Scientist: The target is UPF0235 protein DRN01_01030 from Thermoplasmata, possibly just one domain of it: MTNVDDSIGESMEGVTLKIHVSTNSKKNLFPAGYDEWRKSIEIHVTQPPQDNKANKEIIQIISNFFNTKTENVKIISGKSSREKRIMVLSMSKKEVIDKLRGAFDELQ

The starting binder is a nanobody, numbered sequentially rather than by an antibody scheme: QVQLQESGGGLVQAGGSLRLSCVASGRPVSDLLTVWFRQAPGKERKFVAAIDNKDTTYAESVKGRFTISRDNAKNTVHLQMNSLKPEDTAVYYCHSLDYETEKWYWGKGTQVTVSS

A model of the two together, with the target as the first chain:
Amino acid sequence: MTNVDDSIGESMEGVTLKIHVSTNSKKNLFPAGYDEWRKSIEIHVTQPPQDNKANKEIIQIISNFFNTKTENVKIISGKSSREKRIMVLSMSKKEVIDKLRGAFDELQ
Amino acid sequence: QVQLQESGGGLVQAGGSLRLSCVASGRPVSDLLTVWFRQAPGKERKFVAAIDNKDTTYAESVKGRFTISRDNAKNTVHLQMNSLKPEDTAVYYCHSLDYETEKWYWGKGTQVTVSS
Repeated sequence: MTNVDDSIGESMEGVTLKIHVSTNSKKNLFPAGYDEWRKSIEIHVTQPPQDNKANKEIIQIISNFFNTKTENVKIISGKSSREKRIMVLSMSKKEVIDKLRGAFDELQ
Repeated sequence: QVQLQESGGGLVQAGGSLRLSCVASGRPVSDLLTVWFRQAPGKERKFVAAIDNKDTTYAESVKGRFTISRDNAKNTVHLQMNSLKPEDTAVYYCHSLDYETEKWYWGKGTQVTVSS
């Protein structure tokens, strides 16, 4: 958990996350782990790598995790890449870190 | 340090067009992730559009009317705004992330006023 802060940026309007996407997974999972090499939060999605389907699922998974509206979750970088940067609007860095650390503590 | 300067705002009638510019200094615009936000009087700043290399993302309220683009030679990001509506009236800000330092920077904003 010590390095998850490296995946999280802060702007005045929200927080950005660096994520790495694994498609065709058995189940949706976020966070699914932390990739120290990529400094990215792992996300597993069940949809195939077609950009529109996986991207919509990513937005839904992340918005549900943070209990926010899908309109507050934007893929701002890497729409056609497994390496993405997500902006989560209307949340503070502290709120985001607290939820992520709680979820990481529950992973096996 | 990155500095951002917006220009191109003004008064325009509904249905008209404006082209905003965000000139960057201190870093090549190709090394920045740039986001346009807007703030209507008495309201929160809202996301408008983002550009990172070839990736563009738009708020649903502006899709099909606004186009974000980058001119590397002039170190500038543009926001072409067509079919403007009174609801688009706001101060428009550019906001850029420098990938090297991972620091965010704001411009000072440019006023867009759309009259009916």

Where does it sit?

Colleague: On a face made mostly of strands, including target residues 9–13, 74–79, T16, K18, R85, M87 and L89. The nanobody uses all three CDR loops and part of its framework. Every structure and binding outcome here comes from computation, with nothing measured.

Scientist: What does the binder mutation L33I do in CDR1?

Colleague: It is predicted to strengthen binding and is carried forward. Both side chains rest against target I76, while binder L97 loses contact with target R85. Isoleucine's branching may fit better, though the contacts show no clear reason.

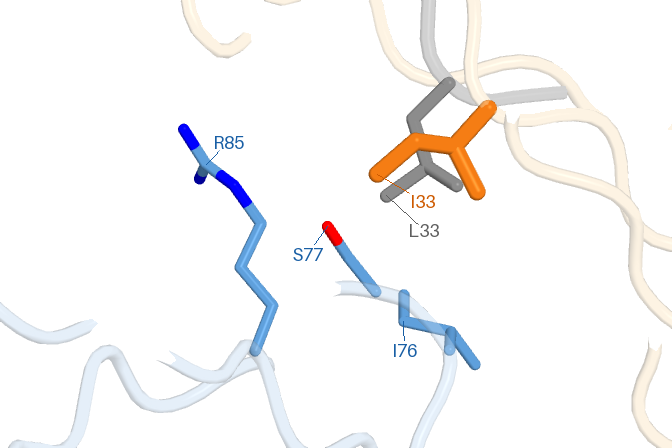
L33I beside target I76, S77 and R85, with the old side chain gray, the new one orange and target residues blue. Dashes in these pictures mark polar contacts in a single prediction; some don't hold up in repeat predictions, and the text doesn't count them.

Scientist: And H95K/Y99K, in CDR3?

Colleague: The pair is computed to be favorable and joins the best design so far. H95 lay against target M12 and E13, and K95 forms a salt bridge with E13. K99 gives up tyrosine's hydrogen bond to target S77, but stays against R85 and bonds to it through backbone. The new charge pair plausibly helps, although neither mutation is isolated.

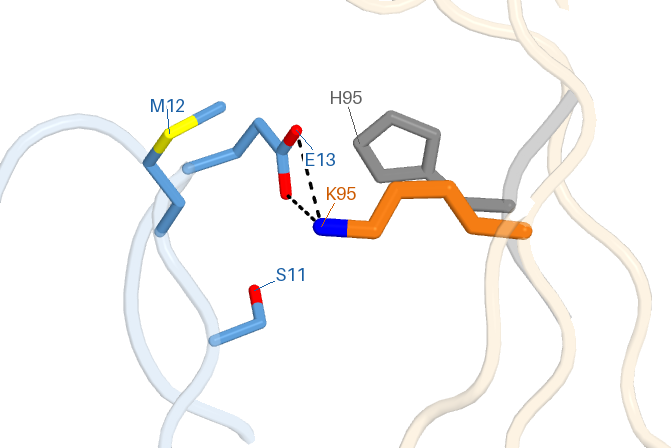
H95K with target S11, M12 and E13.

Scientist: What about I33R/K95R?

Colleague: Affinity is expected to fall sharply, and the complex cannot be modelled reliably. I33 had touched target I76 and S77, and K95 had paired with E13. A long, charged arginine probably suits I76 poorly, but either mutation could be responsible.

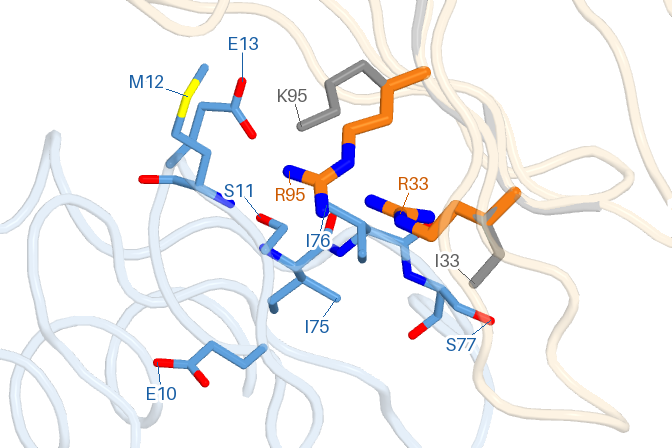
I33R/K95R laid onto the earlier design's pose, near target E10–E13 and I75–S77.

Scientist: How does T56A fare in CDR2?

Colleague: Predicted binding is essentially unchanged, so it is not adopted. This position hydrogen-bonds to target K79 through its own backbone, which alanine does equally well.

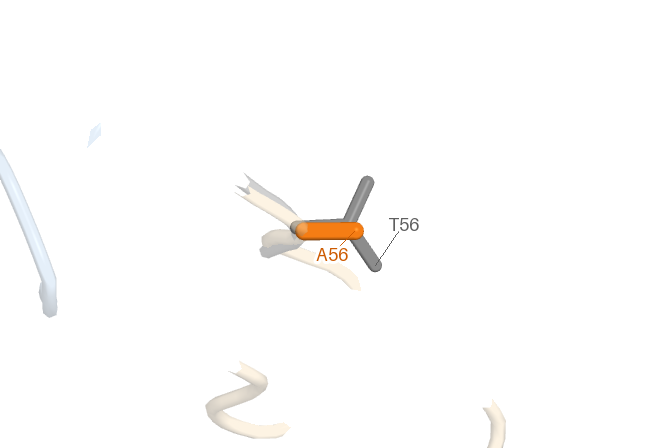
T56A, with no target residue close enough to draw.

Scientist: Does I33M make a difference?

Colleague: It is predicted to weaken binding, so isoleucine stays. Methionine still reaches target I76 but loses S77. Being hydrophobic is apparently not enough, and a compact, branched shape may matter.

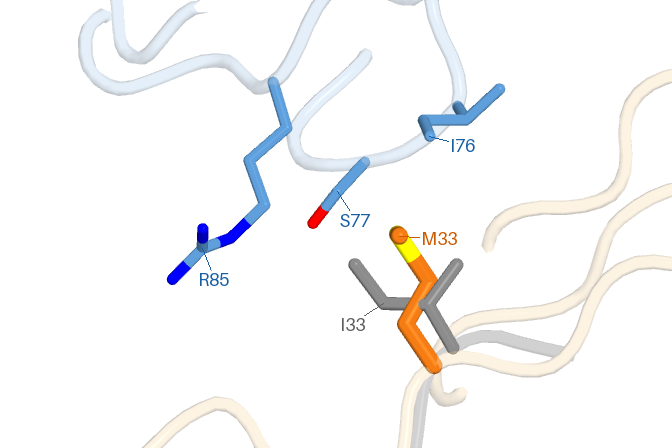
I33M with target I76, S77 and R85.

Scientist: What happens with N53D, in CDR2?

Colleague: It is computed to be neutral and is left out. Neither residue makes a lasting contact with the target, so the added charge seems to have little to act on.

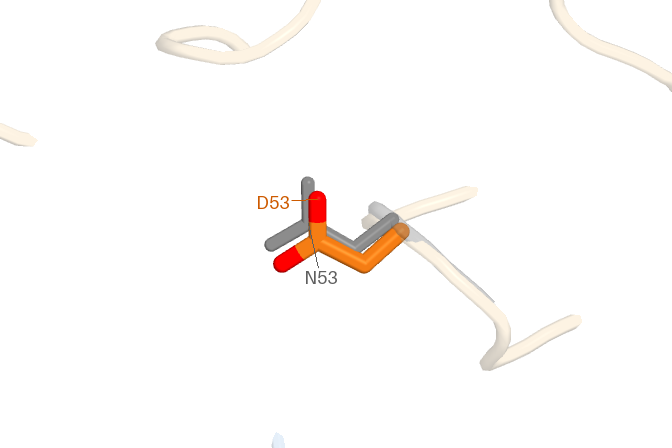
N53D, with no target residue near enough to show.

Scientist: And E102G, in CDR3?

Colleague: Affinity is expected to stay about level, and E102 remains. The glutamate, which began paired with target K18, now forms a salt bridge with R85, and glycine removes it. That bridge may be worth little, as is common when water competes for both charges.

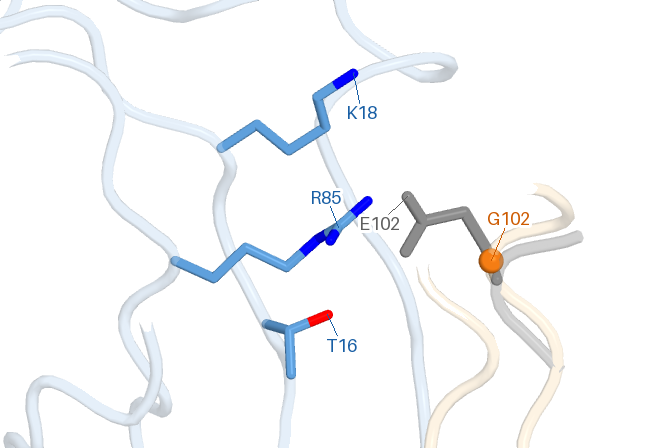
E102G with target T16, K18 and R85.

Scientist: What comes of D52N/T57S in CDR2?

Colleague: This round is computed to be strongly unfavorable. N52 keeps the hydrogen bond to target S77 but lacks aspartate's charge. S57 keeps the bond to the target's I75 backbone, yet loses threonine's packing against K74 and its bond to K79. Beside those lysines, losing either a negative charge or a methyl group could be costly.

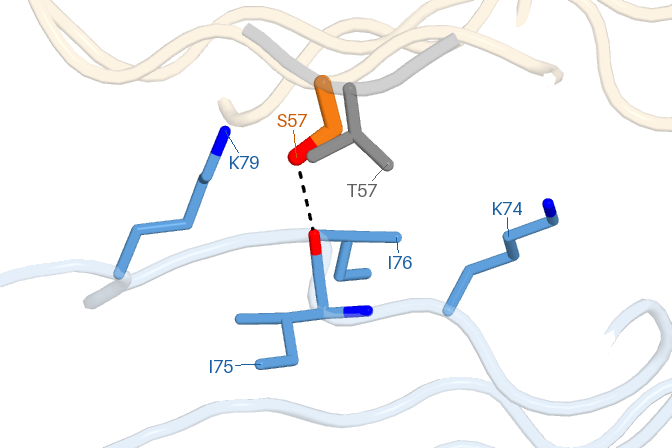
T57S with target K74, I75, I76 and K79.

Scientist: How about I33Q/K99Q?

Colleague: Together they are predicted to weaken binding greatly. Q33 hydrogen-bonds to target S77 but no longer packs against I76, and Q99 lets go of R85. The polar contact probably cannot repay those losses, though their separate costs are unknown.

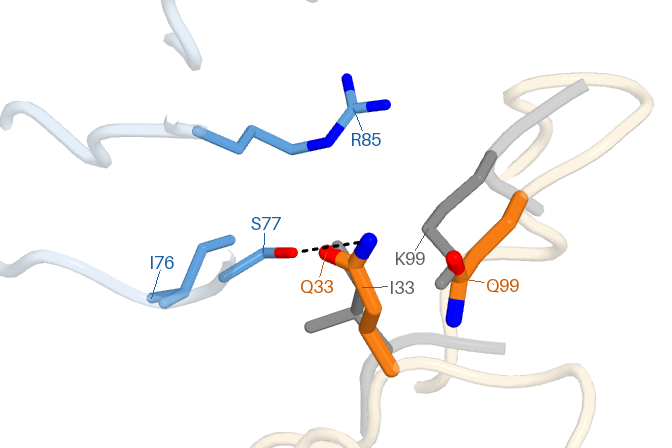
I33Q/K99Q with target I76, S77 and R85.

Scientist: What does T57W/Y58R do to CDR2?

Colleague: It is expected to reduce affinity substantially. Tryptophan trades threonine's contact with target K74 for packing on I75, I76 and K79, while R58 loses tyrosine's glancing contact with K74. Binder D55 and T56 also lose hydrogen bonds to target G78 and K79, respectively. The large ring may displace the loop, or the arginine may be unwelcome near lysines.

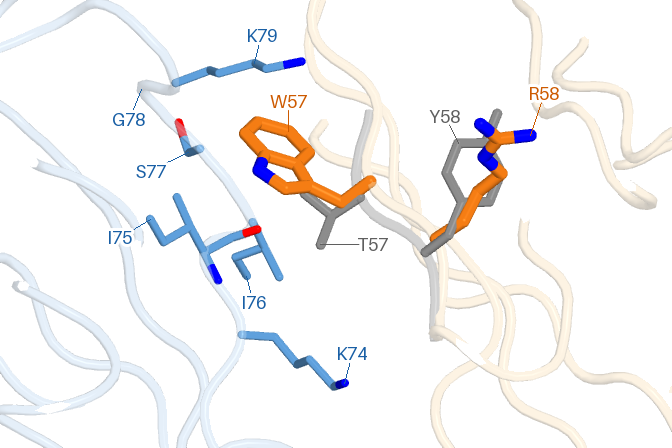
T57W/Y58R along target K74–K79.

Scientist: And N53D/T56A in combination?

Colleague: Predicted affinity hardly moves, as with each alone, and neither is kept. D53 stays clear of the target, and A56 preserves the backbone bond to target K79.

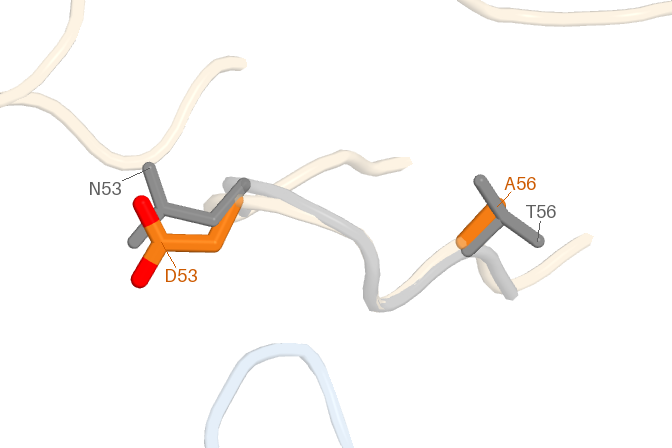
N53D/T56A, with no target residue within drawing range.

Scientist: What about T57L in CDR2 with W104F in CDR3?

Colleague: T57L/W104F is expected to enhance affinity and becomes the best design so far. Leucine gives up threonine's hydrogen bonds and lies against target K74 and K79, whose long carbon stems can suit a nonpolar neighbor. Phenylalanine keeps tryptophan's contacts with target S11, T16 and M87 and adds G9 and E10. Binder I33, F37 and L97 also gain contacts with target R85, L89 and T16, respectively. This suggests a closer overall fit, with the credit belonging to the pair.

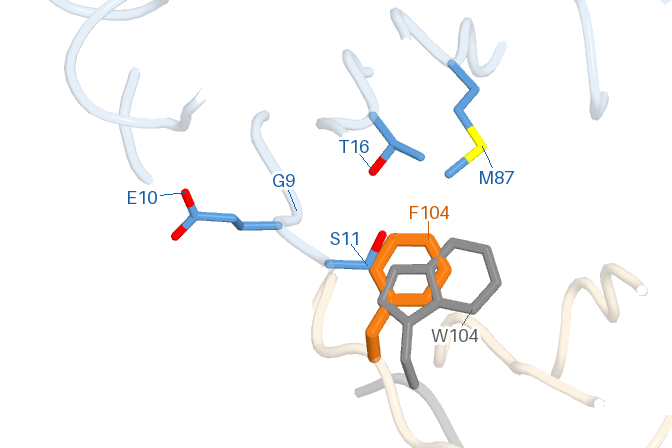
W104F with target G9, E10, S11, T16 and M87.

Scientist: How does D55N/E102R turn out?

Colleague: It is computed to be highly unfavorable, with no dependable binding pose. Binder D55 had hydrogen-bonded to the target backbone at G78 and K79, and E102 had paired with R85. Removing one negative charge and reversing another may cause repulsion from this basic region. Since E102G was neutral, the lost bridge alone is an unlikely cause.

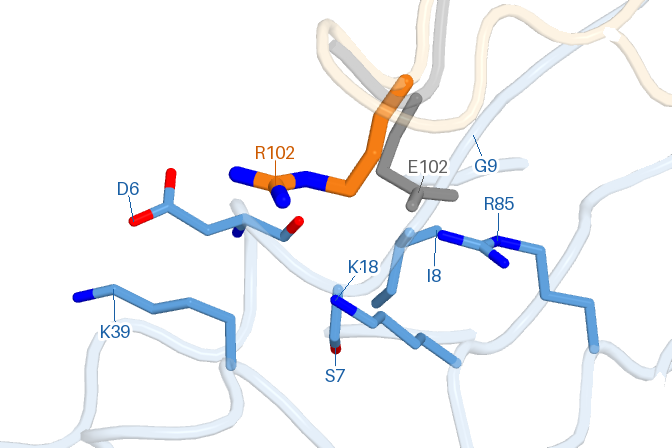
E102R laid onto the earlier design's pose, near target D6–G9, K18, K39 and R85.

Scientist: And L97F, in CDR3?

Colleague: Binding is predicted to weaken markedly. Leucine sits against target T16, whereas phenylalanine leaves it for R85. The rigid ring may not fit the space that leucine fills.

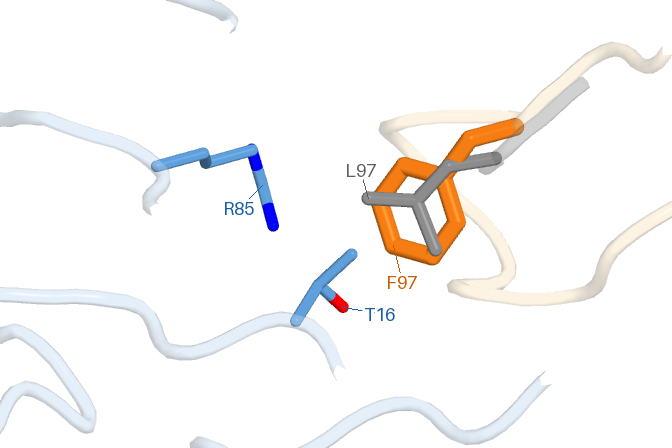
L97F with target T16 and R85.

Scientist: What does K99E do?

Colleague: It is expected to reduce affinity considerably. Glutamate retains both the backbone bond and the packing with target R85, and even adds a salt bridge to it. These contacts do not explain the result, which shows that an apparent charge match can mislead.

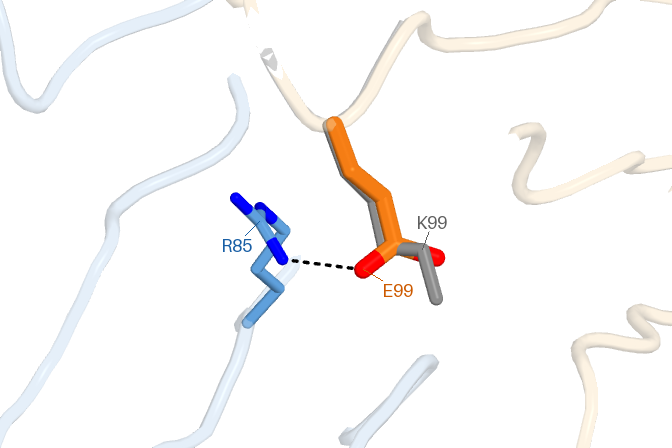
K99E with target R85.

Scientist: What is the effect of L57Y/E102Y?

Colleague: The pair is computed to be very unfavorable. Y57 leaves target K74, spreads over I75–S77 and K79, and bonds to the G78 and K79 backbone, while binder D55 loses its bond to G78. Y102 exchanges the R85 bridge for packing on target D6, S7 and K18. As with T57W, a ring at 57 may crowd the loop, but both rounds include another mutation.

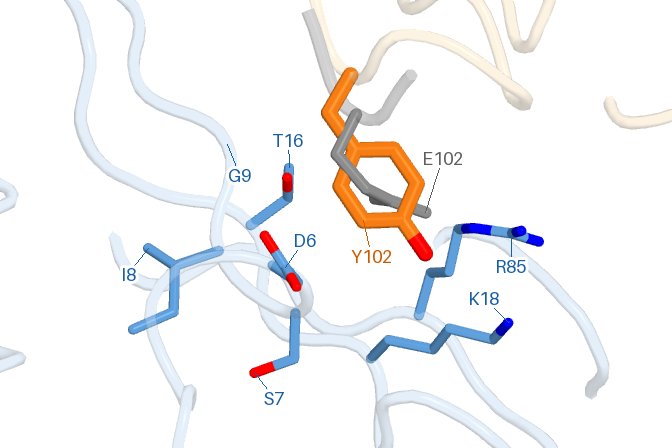
E102Y with target D6–G9, T16, K18 and R85.

Scientist: And D55L/F104Y?

Colleague: This is predicted to weaken binding severely, and no trustworthy pose emerges. Leucine cannot make aspartate's side-chain hydrogen bonds to the target's G78–K79 backbone. Tyrosine adds a hydroxyl where F104 fitted against target G9–S11, T16 and M87. Either could disrupt the interface.

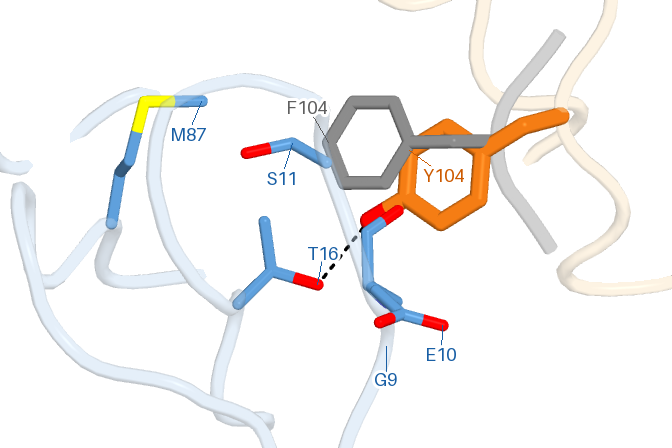
F104Y laid out with target G9, E10, S11, T16 and M87.

Scientist: Which design comes out best overall?

Colleague: The one carrying L33I/T57L/H95K/Y99K/W104F. It has a confidently modelled interface and is predicted to bind far more strongly than the start: QVQLQESGGGLVQAGGSLRLSCVASGRPVSDLITVWFRQAPGKERKFVAAIDNKDTLYAESVKGRFTISRDNAKNTVHLQMNSLKPEDTAVYYCKSLDKETEKFYWGKGTQVTVSS

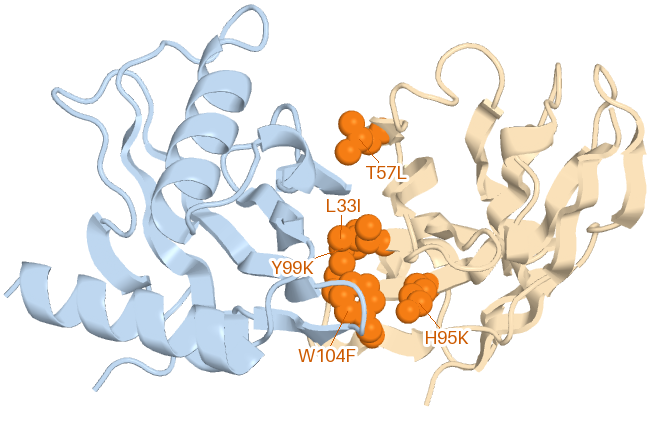
The whole final complex, with the target pale blue, the binder pale orange and side chains that differ from the start as orange spheres.

Scientist: So what does this target want from a binder?

Colleague: The predictions favor closely fitting nonpolar side chains: binder I33 on target I76, L97 on T16, L57 along K74 and K79, and F104 across G9–S11, T16 and M87. Around these, the favored design has K95 paired with target E13, K99 against R85, and D52 and D55 hydrogen-bonded to the S77–K79 stretch. Binder framework residues F37, R45 and F47 contact target M87, E13 and K74, respectively, though they were never varied. Positions 53 and 56 tolerate the mutations tried, and 102 tolerates glycine.

The predictions argue against methionine at 33, phenylalanine at 97 and glutamate at 99. With less certainty, because the mutations came in pairs, they discourage polar residues at 33, large rings at 57 and replacing either aspartate at 52 or 55. Shape appears to count for more than simply adding hydrogen bonds or salt bridges.